# Side-chain changes in a minibinder designed against a Tardiphaga phasin

The starting design was a helical minibinder of 63 residues, for which prediction gave no confident position on its target, a phasin protein from an unclassified Tardiphaga.

Target sequence: MSENNSVPHSVPAIATALRQRAAQAAAVQSELAKKVMEINQHWLERIQKDSTEAWQLLFKFGGTPAVGEKIKLCEQWIEGAMQNAADDASYALDSARALGELEMRFFAPADTAETKPSEDAAESRSA

Starting binder sequence: MESEIIEKMRRVIKLMKRFIEDGDPETIKEIKELLVELRKEASDDDFSKPFIVIAEALIKELS

Co-folded model of the target and the binder:
Amino acid sequence: MSENNSVPHSVPAIATALRQRAAQAAAVQSELAKKVMEINQHWLERIQKDSTEAWQLLFKFGGTPAVGEKIKLCEQWIEGAMQNAADDASYALDSARALGELEMRFFAPADTAETKPSEDAAESRSA
Amino acid sequence: MESEIIEKMRRVIKLMKRFIEDGDPETIKEIKELLVELRKEASDDDFSKPFIVIAEALIKELS
Repeated sequence: MSENNSVPHSVPAIATALRQRAAQAAAVQSELAKKVMEINQHWLERIQKDSTEAWQLLFKFGGTPAVGEKIKLCEQWIEGAMQNAADDASYALDSARALGELEMRFFAPADTAETKPSEDAAESRSA
Repeated sequence: MESEIIEKMRRVIKLMKRFIEDGDPETIKEIKELLVELRKEASDDDFSKPFIVIAEALIKELS
């Protein structure tokens, strides 16, 4: 009677399930925030390194008297820029994949294997 | 596409090499026009700004 499954009198069990769901969502959100910060830090370091190398080339130009050698240095620098662009594209794709995988965990918690549509049924797990 | 900016930089380098060999003053004018185009396209790309500074200094040295 009091523990009847067809009548959802189990308010403490429902509150516990909601707290667990909220904790899981907070954990995934924390992992997402950390990943975004790592990606932002990577791009900041990448931009600063690229800027430093470019201005170091400028200083080499002040110390190199032959114009032909200066032109060769620019050519080499441009070839390096093409390689860096390819690496940047690869990192961006890997980053998008990593963020997508974290978002998928937000909607499909690994602990339950249940799909999202069945979570709203007020049966055993939610009560 | 970022490769268009890089291709313009390569063209500037090629024209500088040509000027060293033949001394044609019209080549310097063509280089300056390319640098104007690069400056307009490079507003968000820090990569092109050092190149433009260097190329303008090289033009003064060649002239």

All structures here were predicted, and every ranking came from computed assessment of the interface, not from measurement. Each variant was made from, and compared with, the best design up to that point, called the reference. Changes always refer to the binder, and target residues are identified as such.

## 1. F51->Y and E61->Q

Two changes in helix 3 added a hydroxyl to F51 and removed the charge of E61. Neither residue had assignable contacts in the starting design.

The variant ranked lower and was dropped. It too lacked a reliable pose, so contacts offered no explanation.

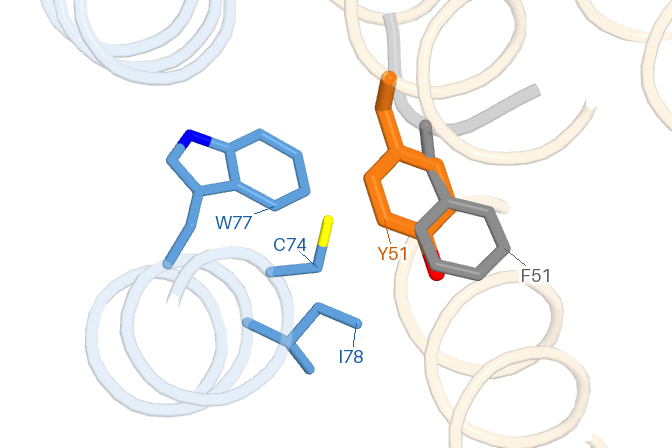
F51->Y near target C74, W77 and I78, with the old side chain in gray, the new one in orange and target residues in blue. The close-ups each come from a single predicted structure, whose polar contacts are dashed; a bond that most other predictions lack is treated as absent in the text.

## 2. L58->I

L58 in helix 3, also without known partners, was exchanged for its beta-branched isomer.

The ranking was about the same, and the starting design remained the reference. The variant did receive a pose, with I58 against target F61, K70 and I71, but this brought no clear advantage.

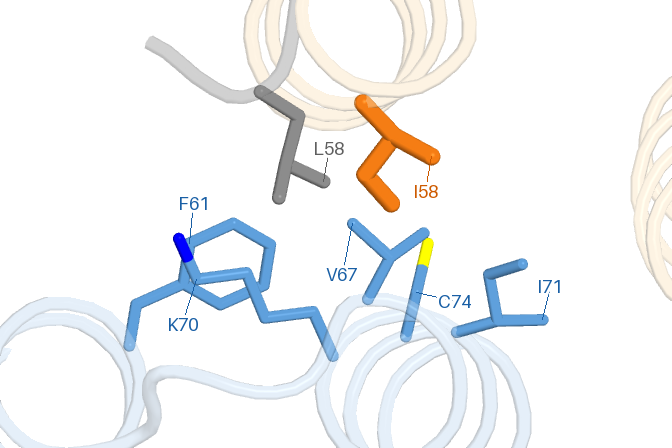
L58->I with target F61, V67, K70, I71 and C74.

## 3. I13->L and K17->R

Two conservative changes were made one turn apart in helix 1, where the original contacts were likewise undefined.

This variant ranked higher and became the reference. It adopted a confident pose in which L13 packed against target C74 and E75, while R17 lay against target I71 and formed a salt bridge with target E75. Leucine's greater helix propensity and arginine's longer reach may both have helped, although their contributions were not separated.

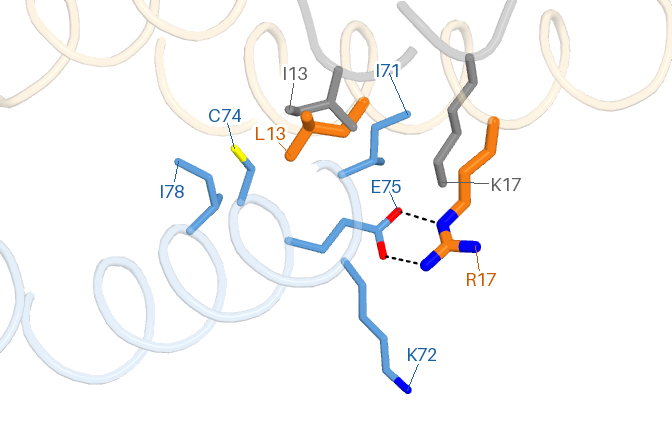
I13->L and K17->R with target I71, K72, C74, E75 and I78.

## 4. L58->I and E61->N

In the reference, L58 rested on target F61 and K70. One turn further along helix 3, E61 touched target V67 and made a salt bridge with target K70. These residues became isoleucine and asparagine, respectively.

The pair ranked far lower and was discarded. No dependable pose remained. Since L58->I alone had been neutral in the starting design, suspicion fell on asparagine, which is too short and lacks the charge to reproduce the salt bridge.

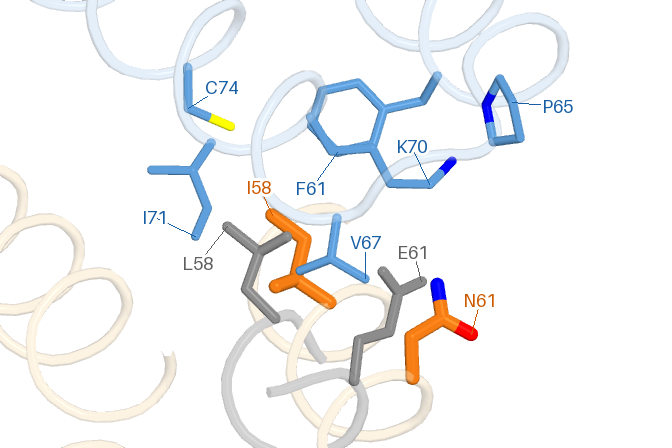
L58->I and E61->N with target F61, P65, V67, K70, I71 and C74.

## 5. R17->W and L58->Y

Aromatic residues replaced R17, which contacted target I71 and paired with target E75, and L58, which contacted target F61 and K70.

The result ranked far below the reference, which was kept. The binder could no longer be placed with confidence. Tyrosine may have been awkward in a site filled by leucine, and tryptophan could not form a salt bridge, but this variant could not distinguish the two effects.

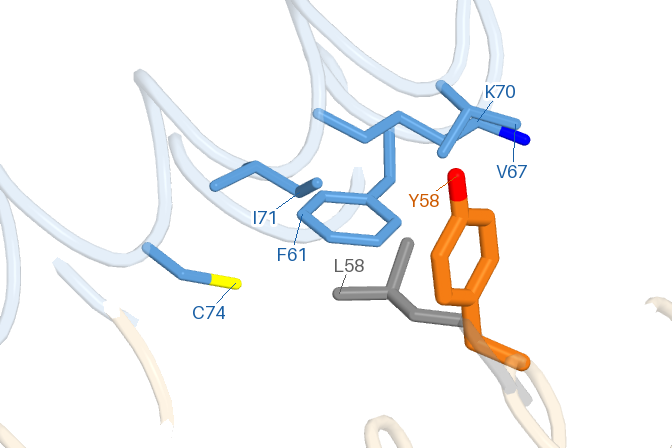
L58->Y, with the variant overlaid on the earlier design's pose, beside target F61, V67, K70, I71 and C74.

## 6. E2->S and P50->L

E2, in the N-terminal loop, had no consistent contact with the target and became serine. P50, in helix 3, only grazed target W77 and became leucine.

The variant ranked far higher, and both changes were carried forward. S2 still had no steady partner, whereas L50 now packed against target W77. Leucine offers more nonpolar surface to the indole ring and restores a backbone NH that proline lacks. P50->L was therefore the likelier contributor, though it was not tested alone.

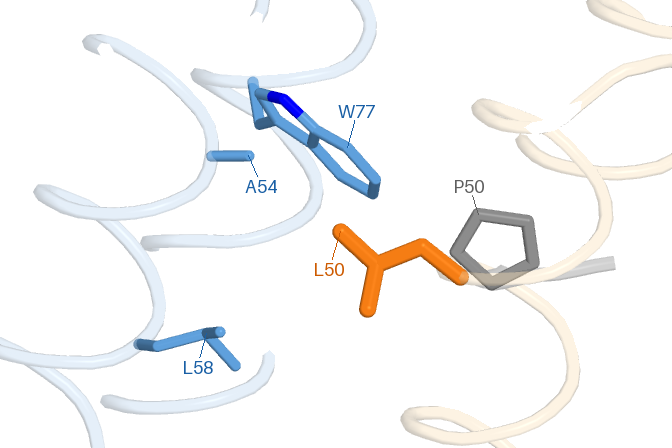
P50->L with target A54, L58 and W77.

## 7. F51->L and I54->F

Within helix 3, F51 lay against target W77 and I78, and I54 against target F61. The changes removed an aromatic ring from the first position and placed one at the second.

The ranking fell far lower, leaving the reference unchanged. Yet L51 kept both partners, and F54 reached target L57, L58, F61 and W77. Binder A57 also gained contact with target F61, and binder L58 with target I71. These contacts did not explain the loss, and showed that touching more residues need not improve a design.

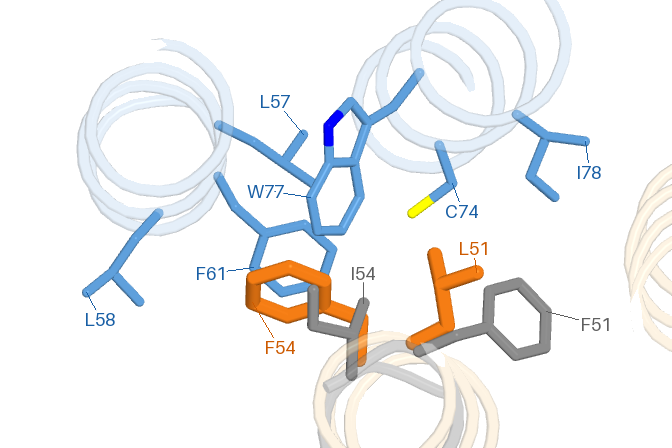
F51->L and I54->F with target L57, L58, F61, C74, W77 and I78.

## 8. R10->K and I20->N

In helix 1, R10 formed a salt bridge with target E79 and leaned on target M82, while I20 only brushed target V67, G68 and I71. Lysine and asparagine took their places.

The variant ranked level with the reference and was not retained. K10 packed against target I78 and M82 without the salt bridge, and N20 stayed in marginal contact with target V67 and G68. Neither the bridge nor a nonpolar residue at position 20 appeared essential.

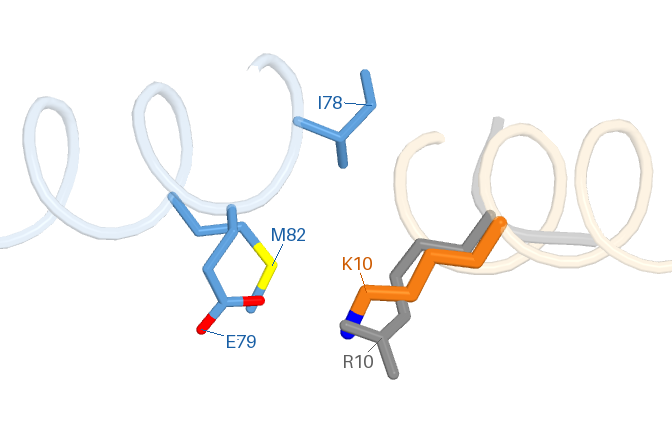
R10->K with target I78, E79 and M82.

## 9. L58->N and E61->P

L58, which contacted target F61 and K70, became asparagine. E61, the salt-bridge partner of target K70, became proline.

This combination ranked far lower and was set aside. Its pose was unresolved. Plausible causes included a polar amide at a packing position, loss of the charge pair and distortion of helix 3 by proline.

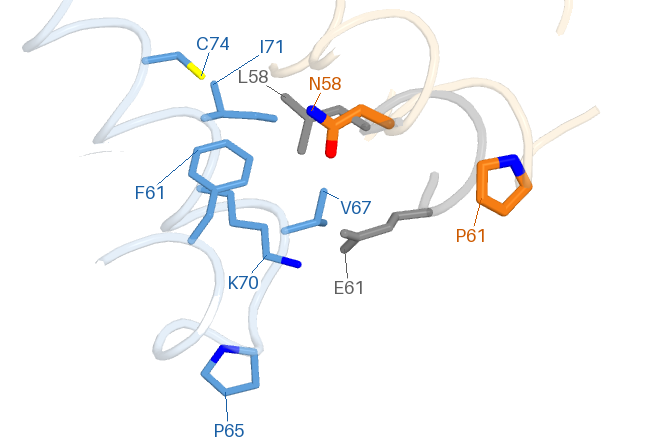
L58->N and E61->P, overlaid on the earlier design's pose, with target F61, P65, V67, K70, I71 and C74.

## 10. I6->M and E61->W

Methionine replaced I6, which touched target M82 from helix 1. Tryptophan replaced E61, which paired with target K70.

The variant ranked far below the reference and was not kept. Prediction again failed to settle on a pose. The result was consistent with a preference for an acid opposite target K70, though an effect of M6 could not be excluded.

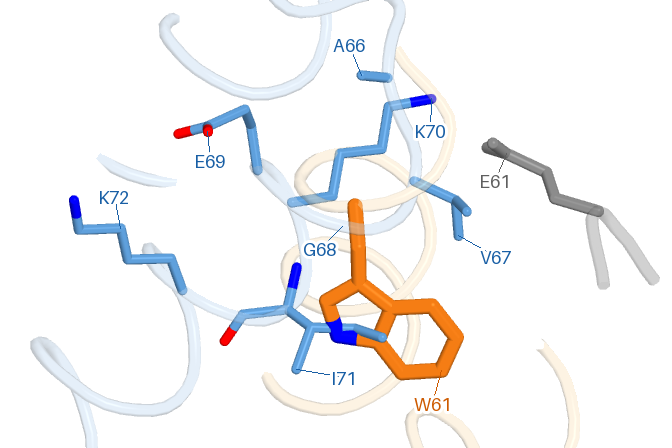
E61->W, overlaid on the earlier design's pose, with target residues A66 through K72.

## 11. L58->I

The leucine-to-isoleucine change was made alone in the current reference, where L58 packed against target F61 and K70.

The ranking hardly moved, and leucine stayed. I58 kept target F61 and exchanged target K70 for I71. Either aliphatic isomer seemed to fit, which strengthened the inference that E61->N had caused the loss in variant 4.

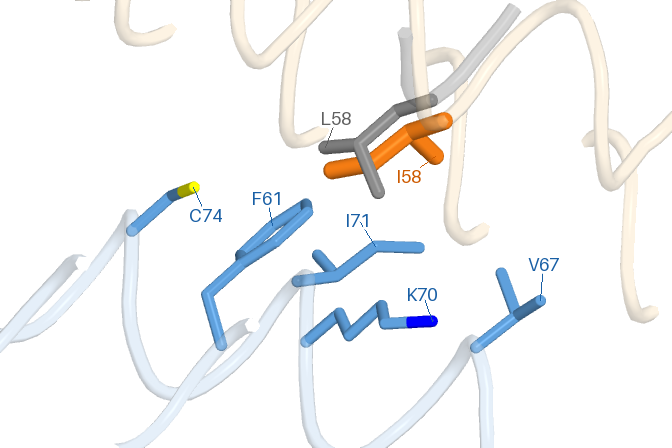
L58->I with target F61, V67, K70, I71 and C74.

## 12. I6->L

I6, near the start of helix 1 and in contact with target M82, was changed to leucine.

The variant ranked higher and took over as the reference. L6 reached target A81 as well as M82, and the neighbouring binder residue E7 gained contact with target M82. The gain could be assigned to this single change. Leucine branches further from the backbone than isoleucine, which probably suited this nonpolar surface better.

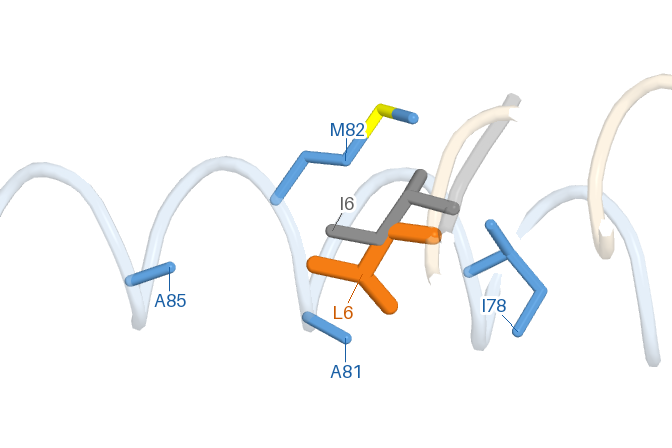
I6->L with target I78, A81, M82 and A85.

## 13. L6->N and E61->Y

L6, packed against target A81 and M82, became asparagine. E61, which touched target V67 and bridged to target K70, became tyrosine.

The pair ranked far lower, and the reference stood. No confident placement was found. A nonpolar contact in helix 1 and a charge pair in helix 3 had been given up together, and either could have accounted for the result.

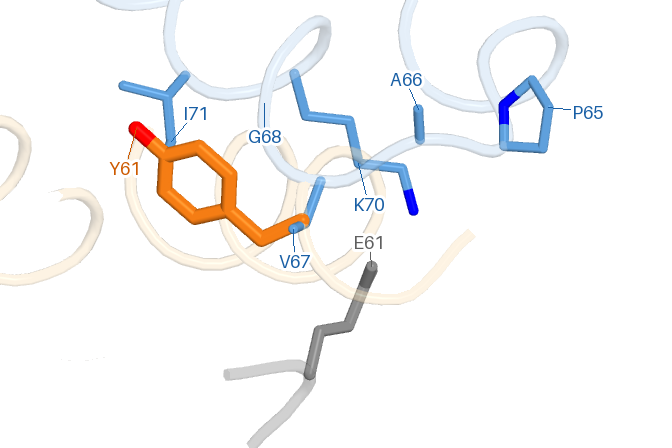
E61->Y, overlaid on the earlier design's pose, with target P65, A66, V67, G68, K70 and I71.

## 14. R10->K and L58->F

Lysine replaced R10, which paired with target E79 and touched target M82. Phenylalanine replaced L58, which lay against target F61 and K70.

This variant ranked lower and was not adopted. K10 kept the salt bridge and packed against target I78 and M82. F58 contacted target V67, K70 and I71, but not F61. Binder I20 gained packing with target V67, while binder L13, I54 and E61 lost contact with target I71, L57 and V67, respectively. Because R10->K had been tolerated in variant 8, the larger ring at position 58 was the likelier cause, perhaps by shifting the surrounding packing.

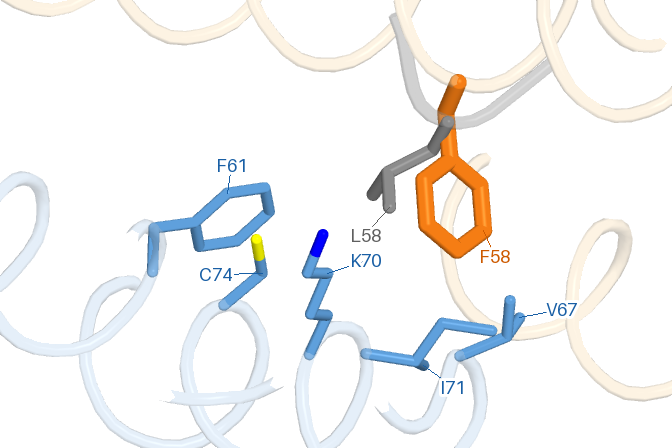
L58->F with target F61, V67, K70, I71 and C74.

## 15. R10->A and R17->W

Both interface arginines of helix 1 were replaced. R10 had contacted target E79 and M82, and R17 target I71 and E75, each forming a salt bridge with its glutamate.

The ranking was essentially unchanged, so the arginines stayed. A10 only skimmed target I78 and M82, but W17 spread across target G68, I71, K72 and E75 and hydrogen-bonded to E75. Binder E7 lost contact with target M82, and binder L58 with target F61. The broad indole may have offset the missing salt bridges. Its acceptance here also pointed to L58->Y as the problem in variant 5, although the backgrounds differed.

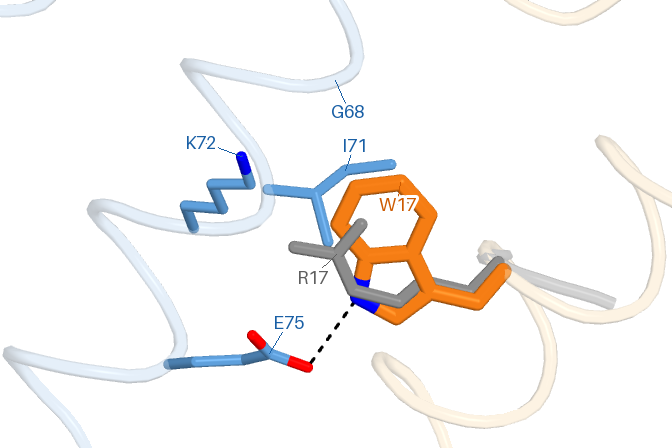
R17->W with target G68, I71, K72 and E75.

## 16. M1->P and S3->V

M1 in the terminal loop and S3 at the start of helix 1 had no persistent target contacts. They became proline and valine.

The variant ranked about the same and was not carried forward. P1 found no steady partner, V3 made only glancing contact with target M82 and A85, and binder R10 lost its packing with target M82. These two positions seemed too peripheral to matter much.

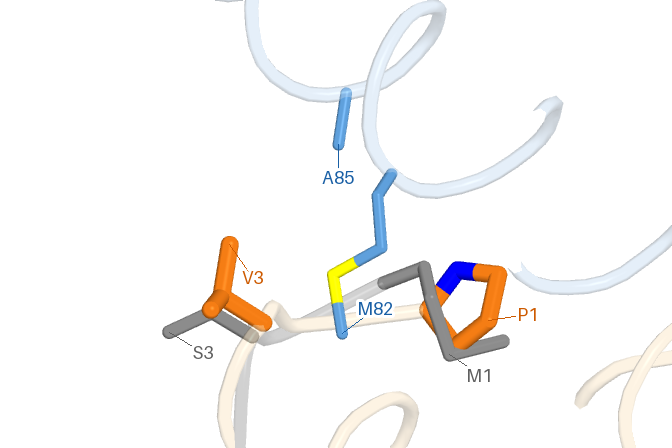
M1->P and S3->V with target M82 and A85.

## 17. F47->H and L58->F

In helix 3, F47 packed against target W77, I78 and A81, and L58 against target F61 and K70. They became histidine and phenylalanine, respectively.

The variant ranked far lower and was discarded. It had no reliable pose. Since F58 had been compatible with a pose in variant 14, the smaller, more polar histidine probably added to the damage by fitting poorly on a hydrophobic patch.

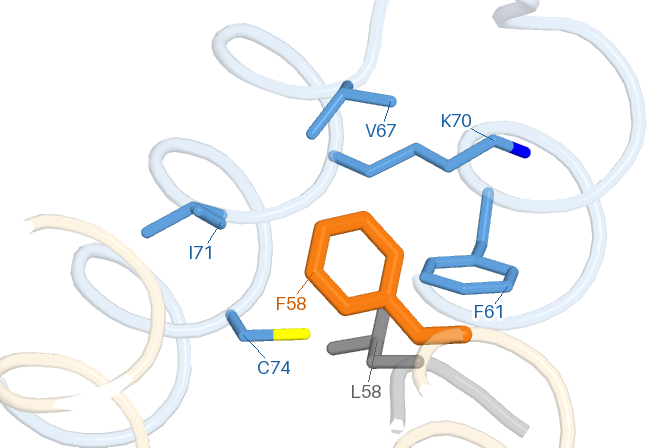
L58->F with target F61, V67, K70, I71 and C74.

## The final design and what the target favored

The best design was variant 12, which carried E2->S, I6->L, I13->L, K17->R and P50->L. It ranked far higher than the starting design and had a confidently predicted interface.

Final binder sequence: MSSEILEKMRRVLKLMRRFIEDGDPETIKEIKELLVELRKEASDDDFSKLFIVIAEALIKELS

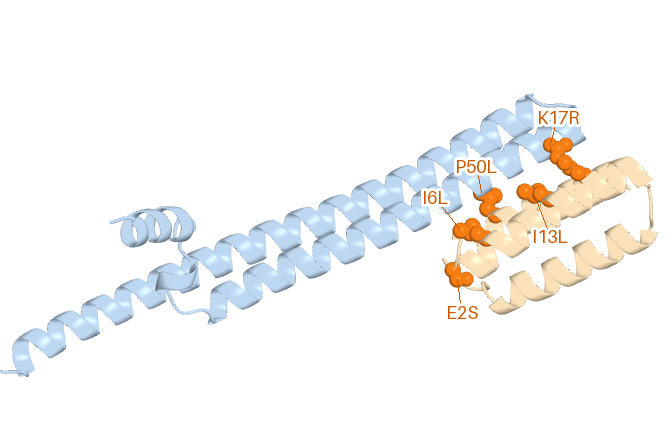
The final complex, with the target in pale blue, the binder in pale orange and side chains that differ from the start as orange spheres.

The predictions favored a mostly nonpolar face, formed by helices 1 and 3, against the largely helical target surface from L57 to M82. In helix 1, leucine was preferred to isoleucine at position 6, against target A81 and M82. Binder M9 covered target I78, while L13 and M16 shared target I71. In helix 3, the favored arrangement surrounded target W77 with F47, L50 and F51, and placed medium-sized aliphatic residues, I54 and leucine or isoleucine at 58, against target F61. Binder L62 met target V67.

Among the charged positions, the predictions most consistently supported glutamate at 61, opposite target K70. Every variant that replaced it ranked lower, although each also carried a second change. The arginines at 10 and 17, opposite target E79 and E75, were more replaceable, and positions 1, 3 and 20 appeared permissive.

On the same computed evidence, drawn mostly from paired changes, the features to avoid were loss of the acid at 61, aromatic residues at 58, polar residues at 6, 47 or 58, proline at 50 or 61, and moving the aromatic ring from 51 to 54.